# Nanobody design against a DUF4878 domain protein

The target is a DUF4878 domain-containing protein from Gemmatimonadaceae.

Target sequence: MRGHAWPSRVRGTVAAMAVVVLSACAKQVVSSGTTLPGASPVPSVTTDDPSTFGSATGKGAIEGFLKAVNAQDLQGMSALWGNAKGLARDQFKREELEKRLIVMQCLIQHDKAVFPEDRPRLVTGGRQEFLIELTKQGASARTSITTVQGPGGRWLVEDVDVAKLRDFCR

Starting nanobody, numbered sequentially along the chain: QVQLQESGGGLVQAGGSLRLSCAASGSISSISAMGWYRQAPGKQREFVAISFGTRTETAGSVKGRFTISRDNAKNTVYLQMNSLEPEDTAVYYCNVMHRARGYWGQGTQVTVSA

Structure prediction before any mutation:
Amino acid sequence: MRGHAWPSRVRGTVAAMAVVVLSACAKQVVSSGTTLPGASPVPSVTTDDPSTFGSATGKGAIEGFLKAVNAQDLQGMSALWGNAKGLARDQFKREELEKRLIVMQCLIQHDKAVFPEDRPRLVTGGRQEFLIELTKQGASARTSITTVQGPGGRWLVEDVDVAKLRDFCR
Amino acid sequence: QVQLQESGGGLVQAGGSLRLSCAASGSISSISAMGWYRQAPGKQREFVAISFGTRTETAGSVKGRFTISRDNAKNTVYLQMNSLEPEDTAVYYCNVMHRARGYWGQGTQVTVSA
């Protein structure tokens, strides 16, 4: 006769409540300038927090923007892109903004960027236009990038001439 | 100042085809992207397709049925719409990005009857 033994297991049911832990990393960021996802607060410039958006200089806005482009950092790009009224991310619907960021990231990605001239061209409305030479995969193109001061005197990238950059976006 | 002229809309039976066109003109030197959005009655405007650089992207709901193409010499974007369904009924809007700015056409009606 065939004997069989069934292993009995005691089911310890530990009802661990899945606590959605809003963890310590959500607790403390900045006491006076908390940034929420999907919203871009306009920081108070009286707090001396220059990294929240924009740059202290037009050239610095471009350098930061180009760095974010190559990092595929759309959020970082959106912190440096706008007009005299403020950030583009506060002025456009999210889907339209996202498509524009994707398009710009693709067209402006590069291996090397140089400023062939030391000074920008001064344009109407307090704008600075910089000539930039971008190189990608052995092809070089000269383009221009226009910057403007937004709220708090922070410089933003306003416009990019992409006429010679189509082949950078494959 | 960018001006857009859309054409090619109309009434078609389910399973049919249409080709939309949008030509950009005016002070255009630096077109970043050209694409299509649509708005059905009582719905929000939604993305359909976009062409930028040498790439295209198409919304999942129409992928395989709709094809975007672009003639850079004419600054014209096309939307070939095949295997049309009643749910494709909408006003179709051309969207052109020139430098960092966006421009919208007035829209063309596409109606797909069962």

All structures and binding effects here are computed rather than measured, and may be mistaken.

## Ser29Thr/Ser32Pro

Ser29Thr/Ser32Pro in CDR1 is predicted to impair binding severely. Ser29 originally grazes the target's Ala163, and Ser32 its Val103, Leu107 and Val162. The variant has no reliable pose. Proline may constrain the loop, though its effect is not separated from threonine's. The starting sequence remains the baseline.

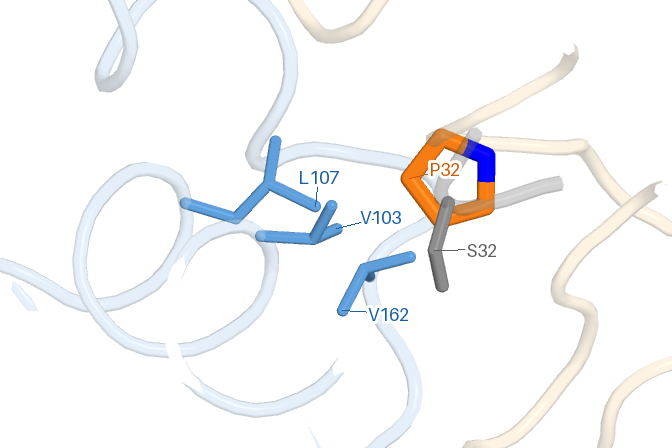
Ser32Pro overlaid on the baseline pose near target Val103, Leu107 and Val162, with the old side chain gray, the new one orange and target residues blue. Only one of the repeated predictions is pictured each time, with dashes for its possible hydrogen bonds; only those that persist from model to model count as bonds in the text.

## Ala33Leu/Gly102Thr

Predicted affinity falls sharply with Ala33Leu/Gly102Thr. In CDR1, leucine rests on target Val103 as alanine did. In CDR3, threonine turns a faint contact with target Arg100 into a hydrogen bond. However, the nanobody shifts and its Phe52 leaves target Ile102, suggesting that the added bulk fits poorly.

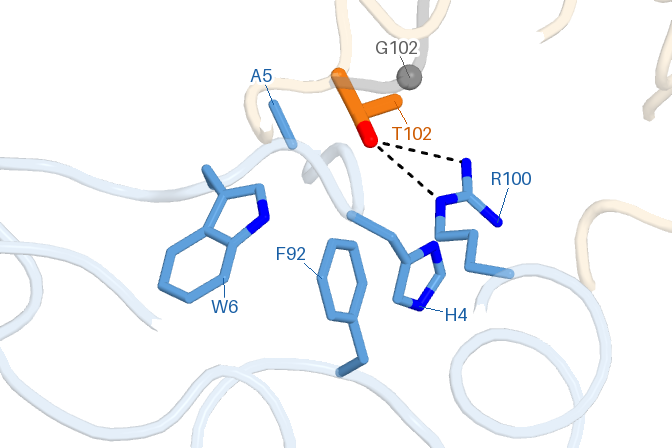
Gly102Thr with target Phe92 and Arg100.

## Arg55Tyr/Met97Arg

Arg55Tyr/Met97Arg is predicted to be highly damaging, and no dependable pose emerges. In the baseline, Arg55 of CDR2 lies against target Arg170, while Met97 of CDR3 covers target Arg100, Val103 and Met104. A positive charge plausibly suits that greasy, arginine-flanked patch poorly, although the tyrosine could also contribute.

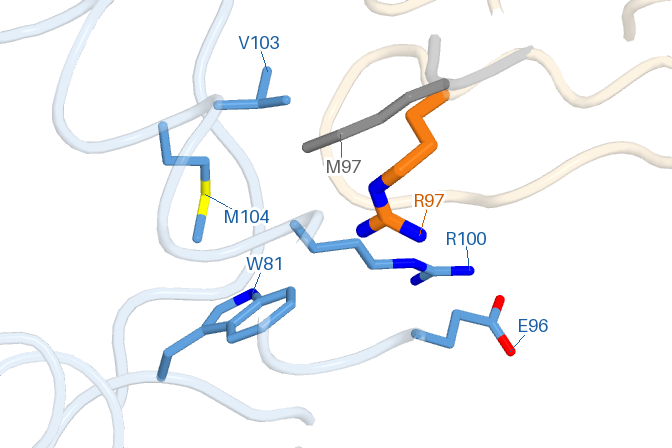
Met97Arg overlaid on the baseline pose near target Arg100, Val103 and Met104.

## Ser32Ala/Thr54Gly

Ser32Ala/Thr54Gly is predicted to improve binding, and becomes the baseline. Ala32 keeps serine's light contacts, with a methyl group that may better suit their hydrophobic character. Gly54 in CDR2 loses threonine's side-chain hydrogen bond to target Cys169 but preserves the bond between their backbones. Framework Phe47 also gains packing and a backbone hydrogen bond with target Glu95. Neither replacement can be credited alone.

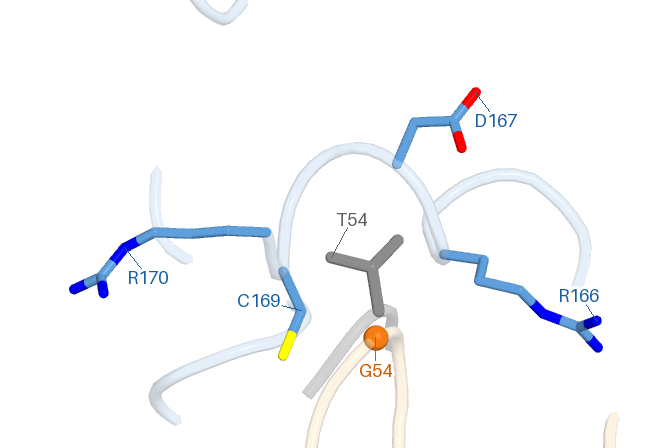
Thr54Gly with target Arg166, Asp167, Cys169 and Arg170.

## Ala100Ile/Arg101Ile/Gly102Arg

With Ala100Ile/Arg101Ile/Gly102Arg in CDR3, predicted affinity is much lower. Position 100 gives up its backbone hydrogen bond to target Asp159 and packs against target Trp81, Gly82, Ala88 and Phe92. Ile101 loses arginine's salt bridge to target Glu158. Arg102 pairs with target Glu96 but sits near the like-charged target Arg100. The loop apparently trades away useful polar anchors.

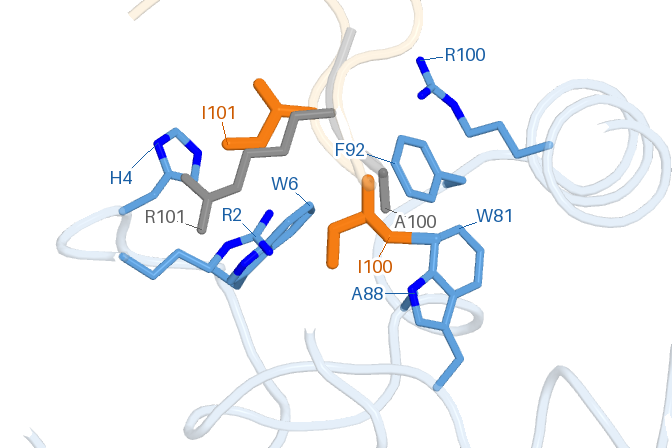
Ala100Ile and Arg101Ile near target Trp81, Ala88, Phe92 and Arg100, with the old binder overlaid on the new pose.

## Gly102Glu

Gly102Glu alone is predicted to diminish binding greatly. Glycine only brushes target Arg100, and although glutamate could offer a complementary charge, the complex cannot be placed reliably. Together with the threonine and arginine designs, this suggests that the loop needs glycine's small size or flexibility.

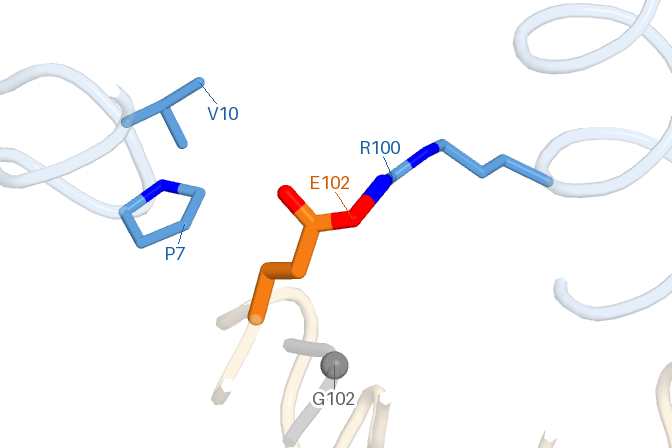
Gly102Glu with target Pro7, Val10 and Arg100.

## Ile31Trp/Arg101Asp

Predicted affinity drops steeply for Ile31Trp/Arg101Asp. Ile31 in CDR1 lightly touches target Val162 and Arg166, whereas tryptophan packs on target Trp81, Met104, Val160 and Val162. Position 101 switches its salt bridge from target Glu158 to target Lys85. The pose moves, separating binder Ala33 from target Val103 and binder Phe47 from target Glu95, so the new contacts seem to come at the expense of the existing fit.

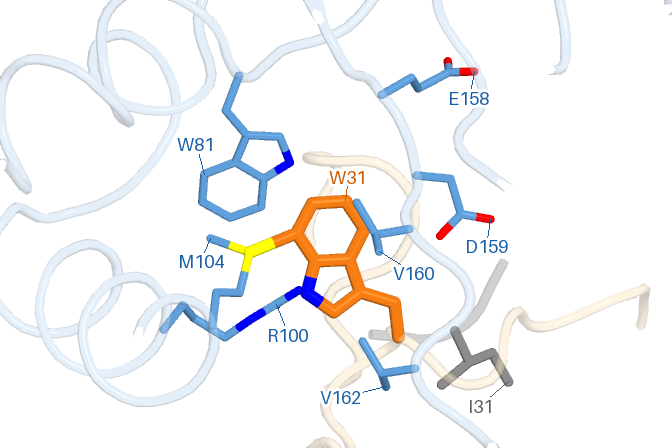
Ile31Trp near target Trp81, Met104, Val160 and Val162, with the old binder overlaid on the new pose.

## Arg99Tyr

Arg99Tyr in CDR3 is predicted to impair binding heavily. Arginine lies along target Asp159, Val160 and Asp161, forming a salt bridge with Asp159. Tyrosine packs only on Asp161, the pose shifts, and the binder's neighboring Ala100 loses its hold on Asp159. This acidic stretch appears to favor arginine's long reach and positive charge.

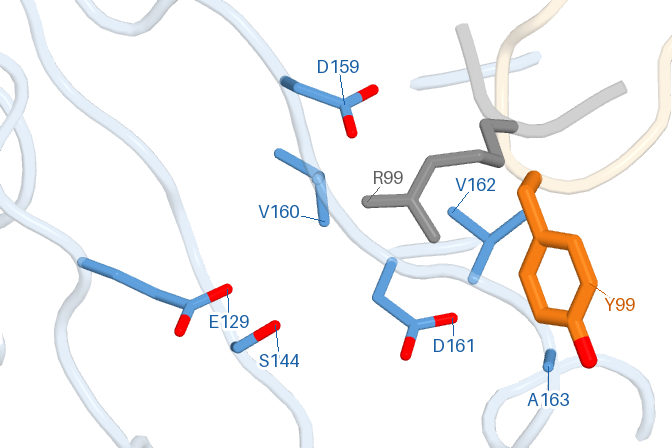
Arg99Tyr with target Asp159, Val160 and Asp161.

## Ala100Ile

On its own, Ala100Ile is predicted to boost binding, and it joins the baseline. Alanine contacted target Asp159. Isoleucine packs against target Trp81, Met104, Glu158, Asp159 and Val160, and its backbone hydrogen bond goes to target Arg100. Filling this partly hydrophobic hollow seems to outweigh the loss of binder Ser30's hydrogen bonds to target Asp161 and Val162. The earlier triple replacement therefore probably suffered from its other changes or their combination.

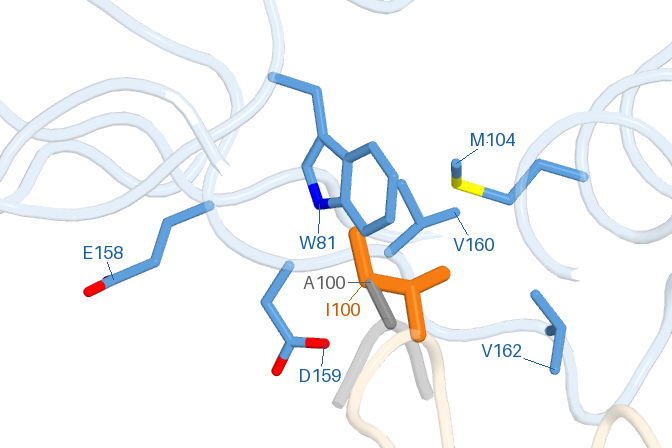
Ala100Ile with target Trp81, Met104, Glu158, Asp159 and Val160.

## Tyr103Leu

Predicted affinity is lower with Tyr103Leu. Neither side chain at this CDR3 position touches the target steadily, so direct contacts do not explain the result. CDR1 contacts rearrange, with Ala32 gaining packing and Ala33 leaving target Val103, which hints at an indirect structural role for tyrosine.

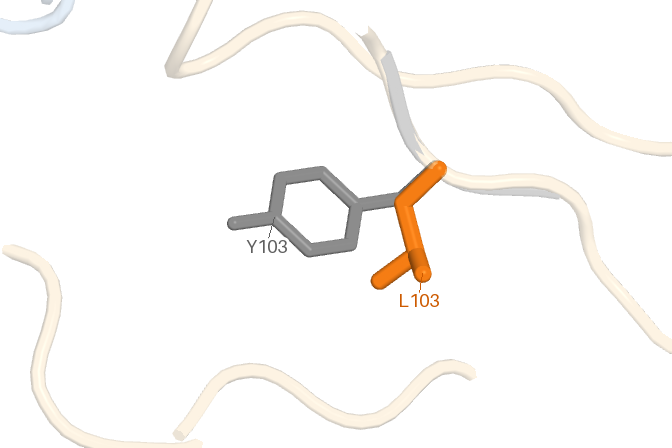
Tyr103Leu with the old binder overlaid on the new pose and no target residue near enough to draw.

## Glu57Pro/Met97Val

Glu57Pro/Met97Val is predicted to be very damaging. Glu57 in CDR2 loses its salt bridge to target Lys99, and the shorter Val97 leaves methionine's patch on the target helix. In the shifted pose, proline meets target Cys106 and Cys169, valine only skims target Leu74, and binder Gly54 loses its backbone bond to Cys169. Either replacement could have dislodged the nanobody.

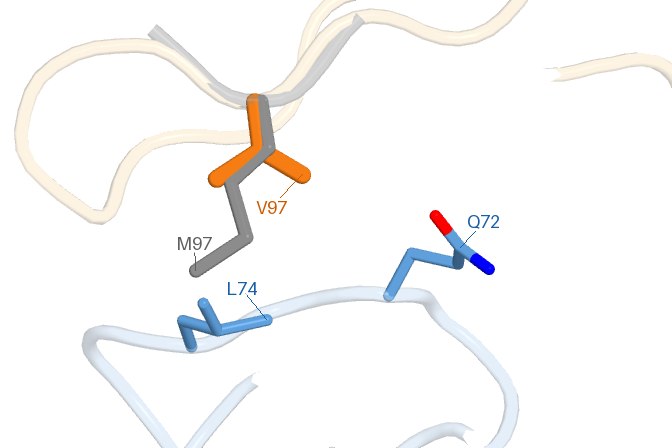
Met97Val near target Gln72 and Leu74, with the old binder overlaid on the new pose.

## Met97Trp/Ile100Lys

Met97Trp/Ile100Lys sends predicted affinity far down and leaves the pose uncertain. Both original side chains pack against target Met104 and its surroundings. A rigid tryptophan may crowd the helix, while lysine would bring charge to the hollow beside target Trp81 and Val160.

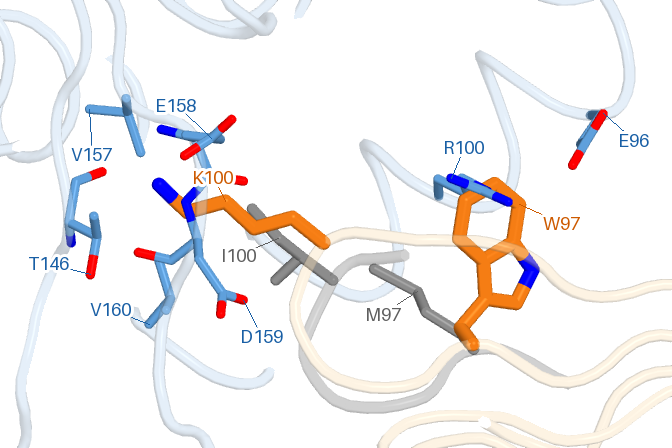
Met97Trp and Ile100Lys overlaid on the baseline pose near target Glu96, Arg100, Asp159 and Val160.

## Gly54Leu/Arg55Ser/Arg99Lys

Gly54Leu/Arg55Ser/Arg99Lys is predicted to diminish binding. Leu54 keeps the backbone bond to target Cys169 and adds packing on target Arg166, Asp167 and Arg170. Ser55, however, gives up arginine's packing on target Cys106 and Arg170 and its hydrogen bond to the latter's backbone. Lys99 touches target Asp159 but loses the salt bridges to it and Asp161, suggesting that charge alone cannot substitute for arginine's broad tip.

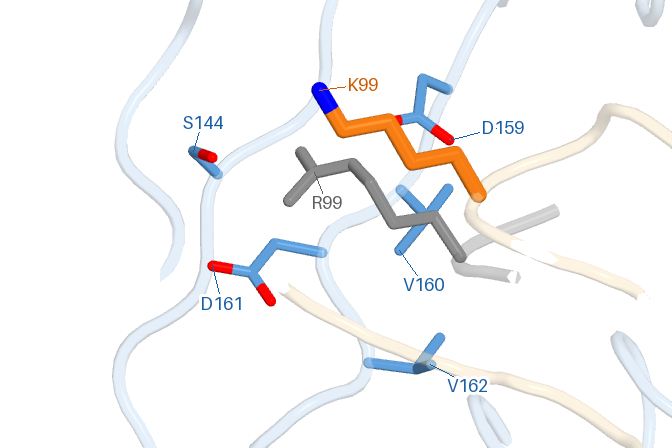
Arg99Lys with target Asp159, Val160 and Asp161.

## Ile28Val/Asn95His/Arg101Gln

Predicted affinity rises with Ile28Val/Asn95His/Arg101Gln, making this the new baseline. Position 28 in CDR1 makes no steady target contact before or after. At the base of CDR3, asparagine only grazed target Glu96, whereas His95 hydrogen-bonds to it and packs on both it and target Arg100. Gln101 exchanges the salt bridge with target Glu158 for hydrogen bonds to that residue's backbone and to target Asp159. Binder Ser30 also regains hydrogen bonds. A closer polar fit is a plausible explanation, though the individual contributions are unknown.

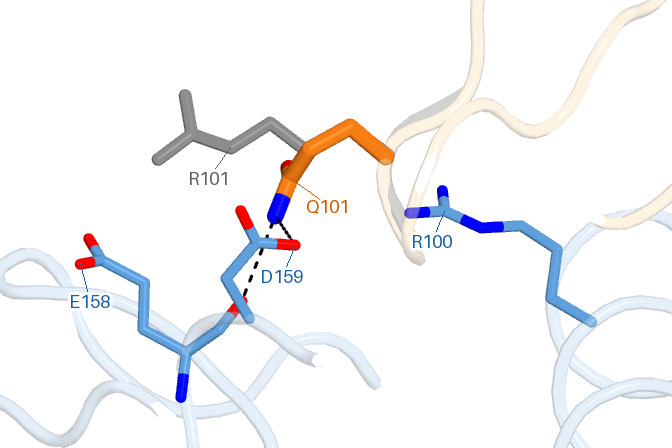
Arg101Gln with target Arg100, Glu158 and Asp159.

## Ile31Asn/Phe52Ile

Ile31Asn/Phe52Ile is predicted to impair binding drastically, with no trustworthy pose. Ile31 had only glancing contacts, but Phe52 in CDR2 spans target Ile102, Val103, Cys106 and Cys169. Isoleucine may be unable to cover that hydrophobic surface as a flat ring does, and the polar Asn31 could add to the cost.

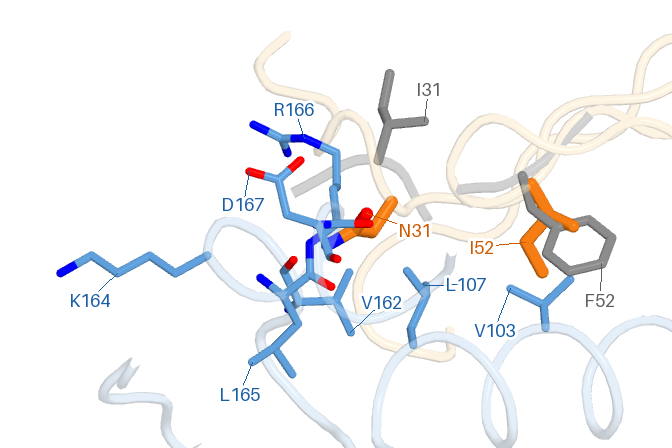
Ile31Asn and Phe52Ile overlaid on the baseline pose near target Val103, Leu107, Val162 and Arg166.

## Ser30Ala/Ile50Val

Ser30Ala/Ile50Val is predicted to be tolerated, with essentially no change, and the baseline stays. Ala30 still packs on target Ala163 but loses serine's hydrogen bonds to target Asp161 and the backbone of Val162 and Ala163. In CDR2, Val50 loses isoleucine's faint contact with target Lys99 and Val103. The serine's bonds may add little, perhaps because water makes an equally good partner.

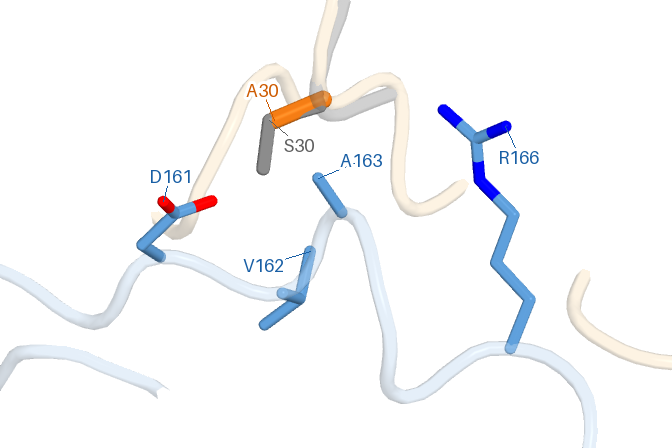
Ser30Ala with target Asp161, Val162 and Ala163.

## Ser30Ile/Phe52Leu

For Ser30Ile/Phe52Leu, predicted affinity is far lower and the pose is unresolved. Isoleucine may be too bulky for serine's place beside target Ala163. Leucine keeps position 52 hydrophobic but again removes the ring from target Ile102, Val103, Cys106 and Cys169.

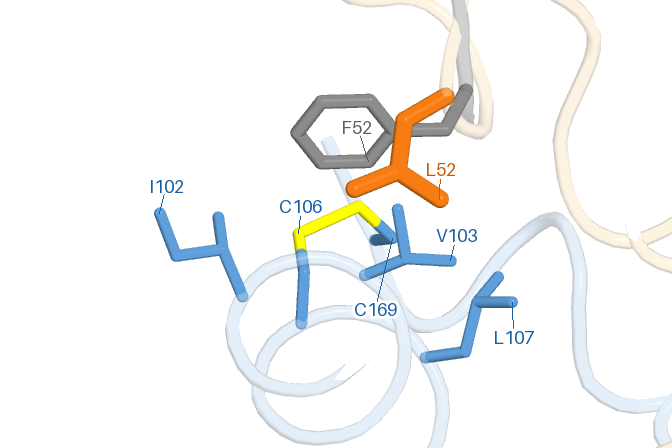
Phe52Leu overlaid on the baseline pose near target Ile102, Val103, Cys106 and Cys169.

## Phe52Thr/Arg99Glu

Phe52Thr/Arg99Glu is predicted to diminish binding severely, and yields no convincing pose. Threonine is small and polar for phenylalanine's hydrophobic patch. Glutamate would face target Asp159 and Asp161 with a like charge, probably replacing arginine's salt bridges with repulsion.

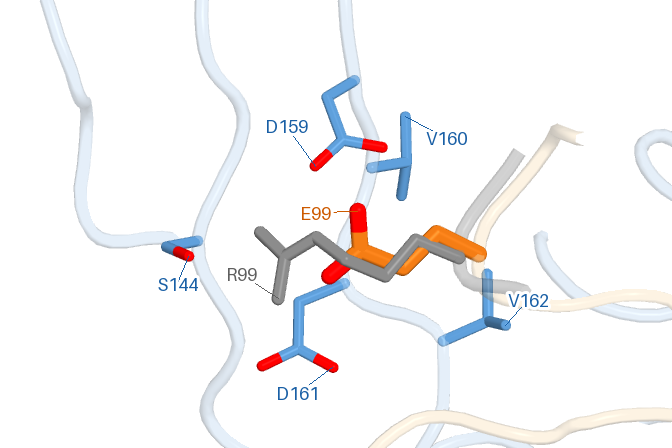
Arg99Glu overlaid on the baseline pose near target Asp159, Val160 and Asp161.

## The resulting nanobody

The best design carries Ile28Val/Ser32Ala/Thr54Gly/Asn95His/Ala100Ile/Arg101Gln. Its predicted affinity is much higher than the starting nanobody's, and its interface is modelled with confidence.

Final sequence: QVQLQESGGGLVQAGGSLRLSCAASGSVSSIAAMGWYRQAPGKQREFVAISFGGRTETAGSVKGRFTISRDNAKNTVYLQMNSLEPEDTAVYYCHVMHRIQGYWGQGTQVTVSA

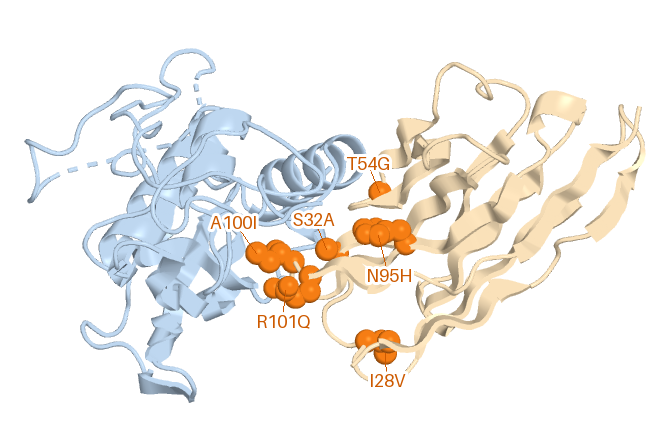
The final complex, with the target pale blue, the binder pale orange and side chains that differ from the start as orange spheres.

## What this target wants

The predictions favor hydrophobic coverage of the target helix around Val103 and the hollow beside Trp81. On the binder, that means aromatic Phe52, flexible Met97 and branched Ile100. The isoleucine's predicted benefit is shown in isolation, whereas positions 52 and 97 were only changed alongside others.

Polar partners surround this core. Binder Arg99 pairs with target Asp159 and Asp161, with Gln101 hydrogen-bonding nearby. Binder His95 meets target Glu96, and binder Glu57 pairs with target Lys99. At the target's C-terminal end, binder Gly54 offers a backbone bond and Arg55 a long side chain for packing.

The predictions also favor keeping the binder's Gly102 and Tyr103, despite their scant target contact, and small residues at positions 30, 32 and 33. They argue against replacing Arg99, removing the ring at 52, putting charge at 97 or 100, and adding bulk that gains local contacts but displaces the rest of the nanobody.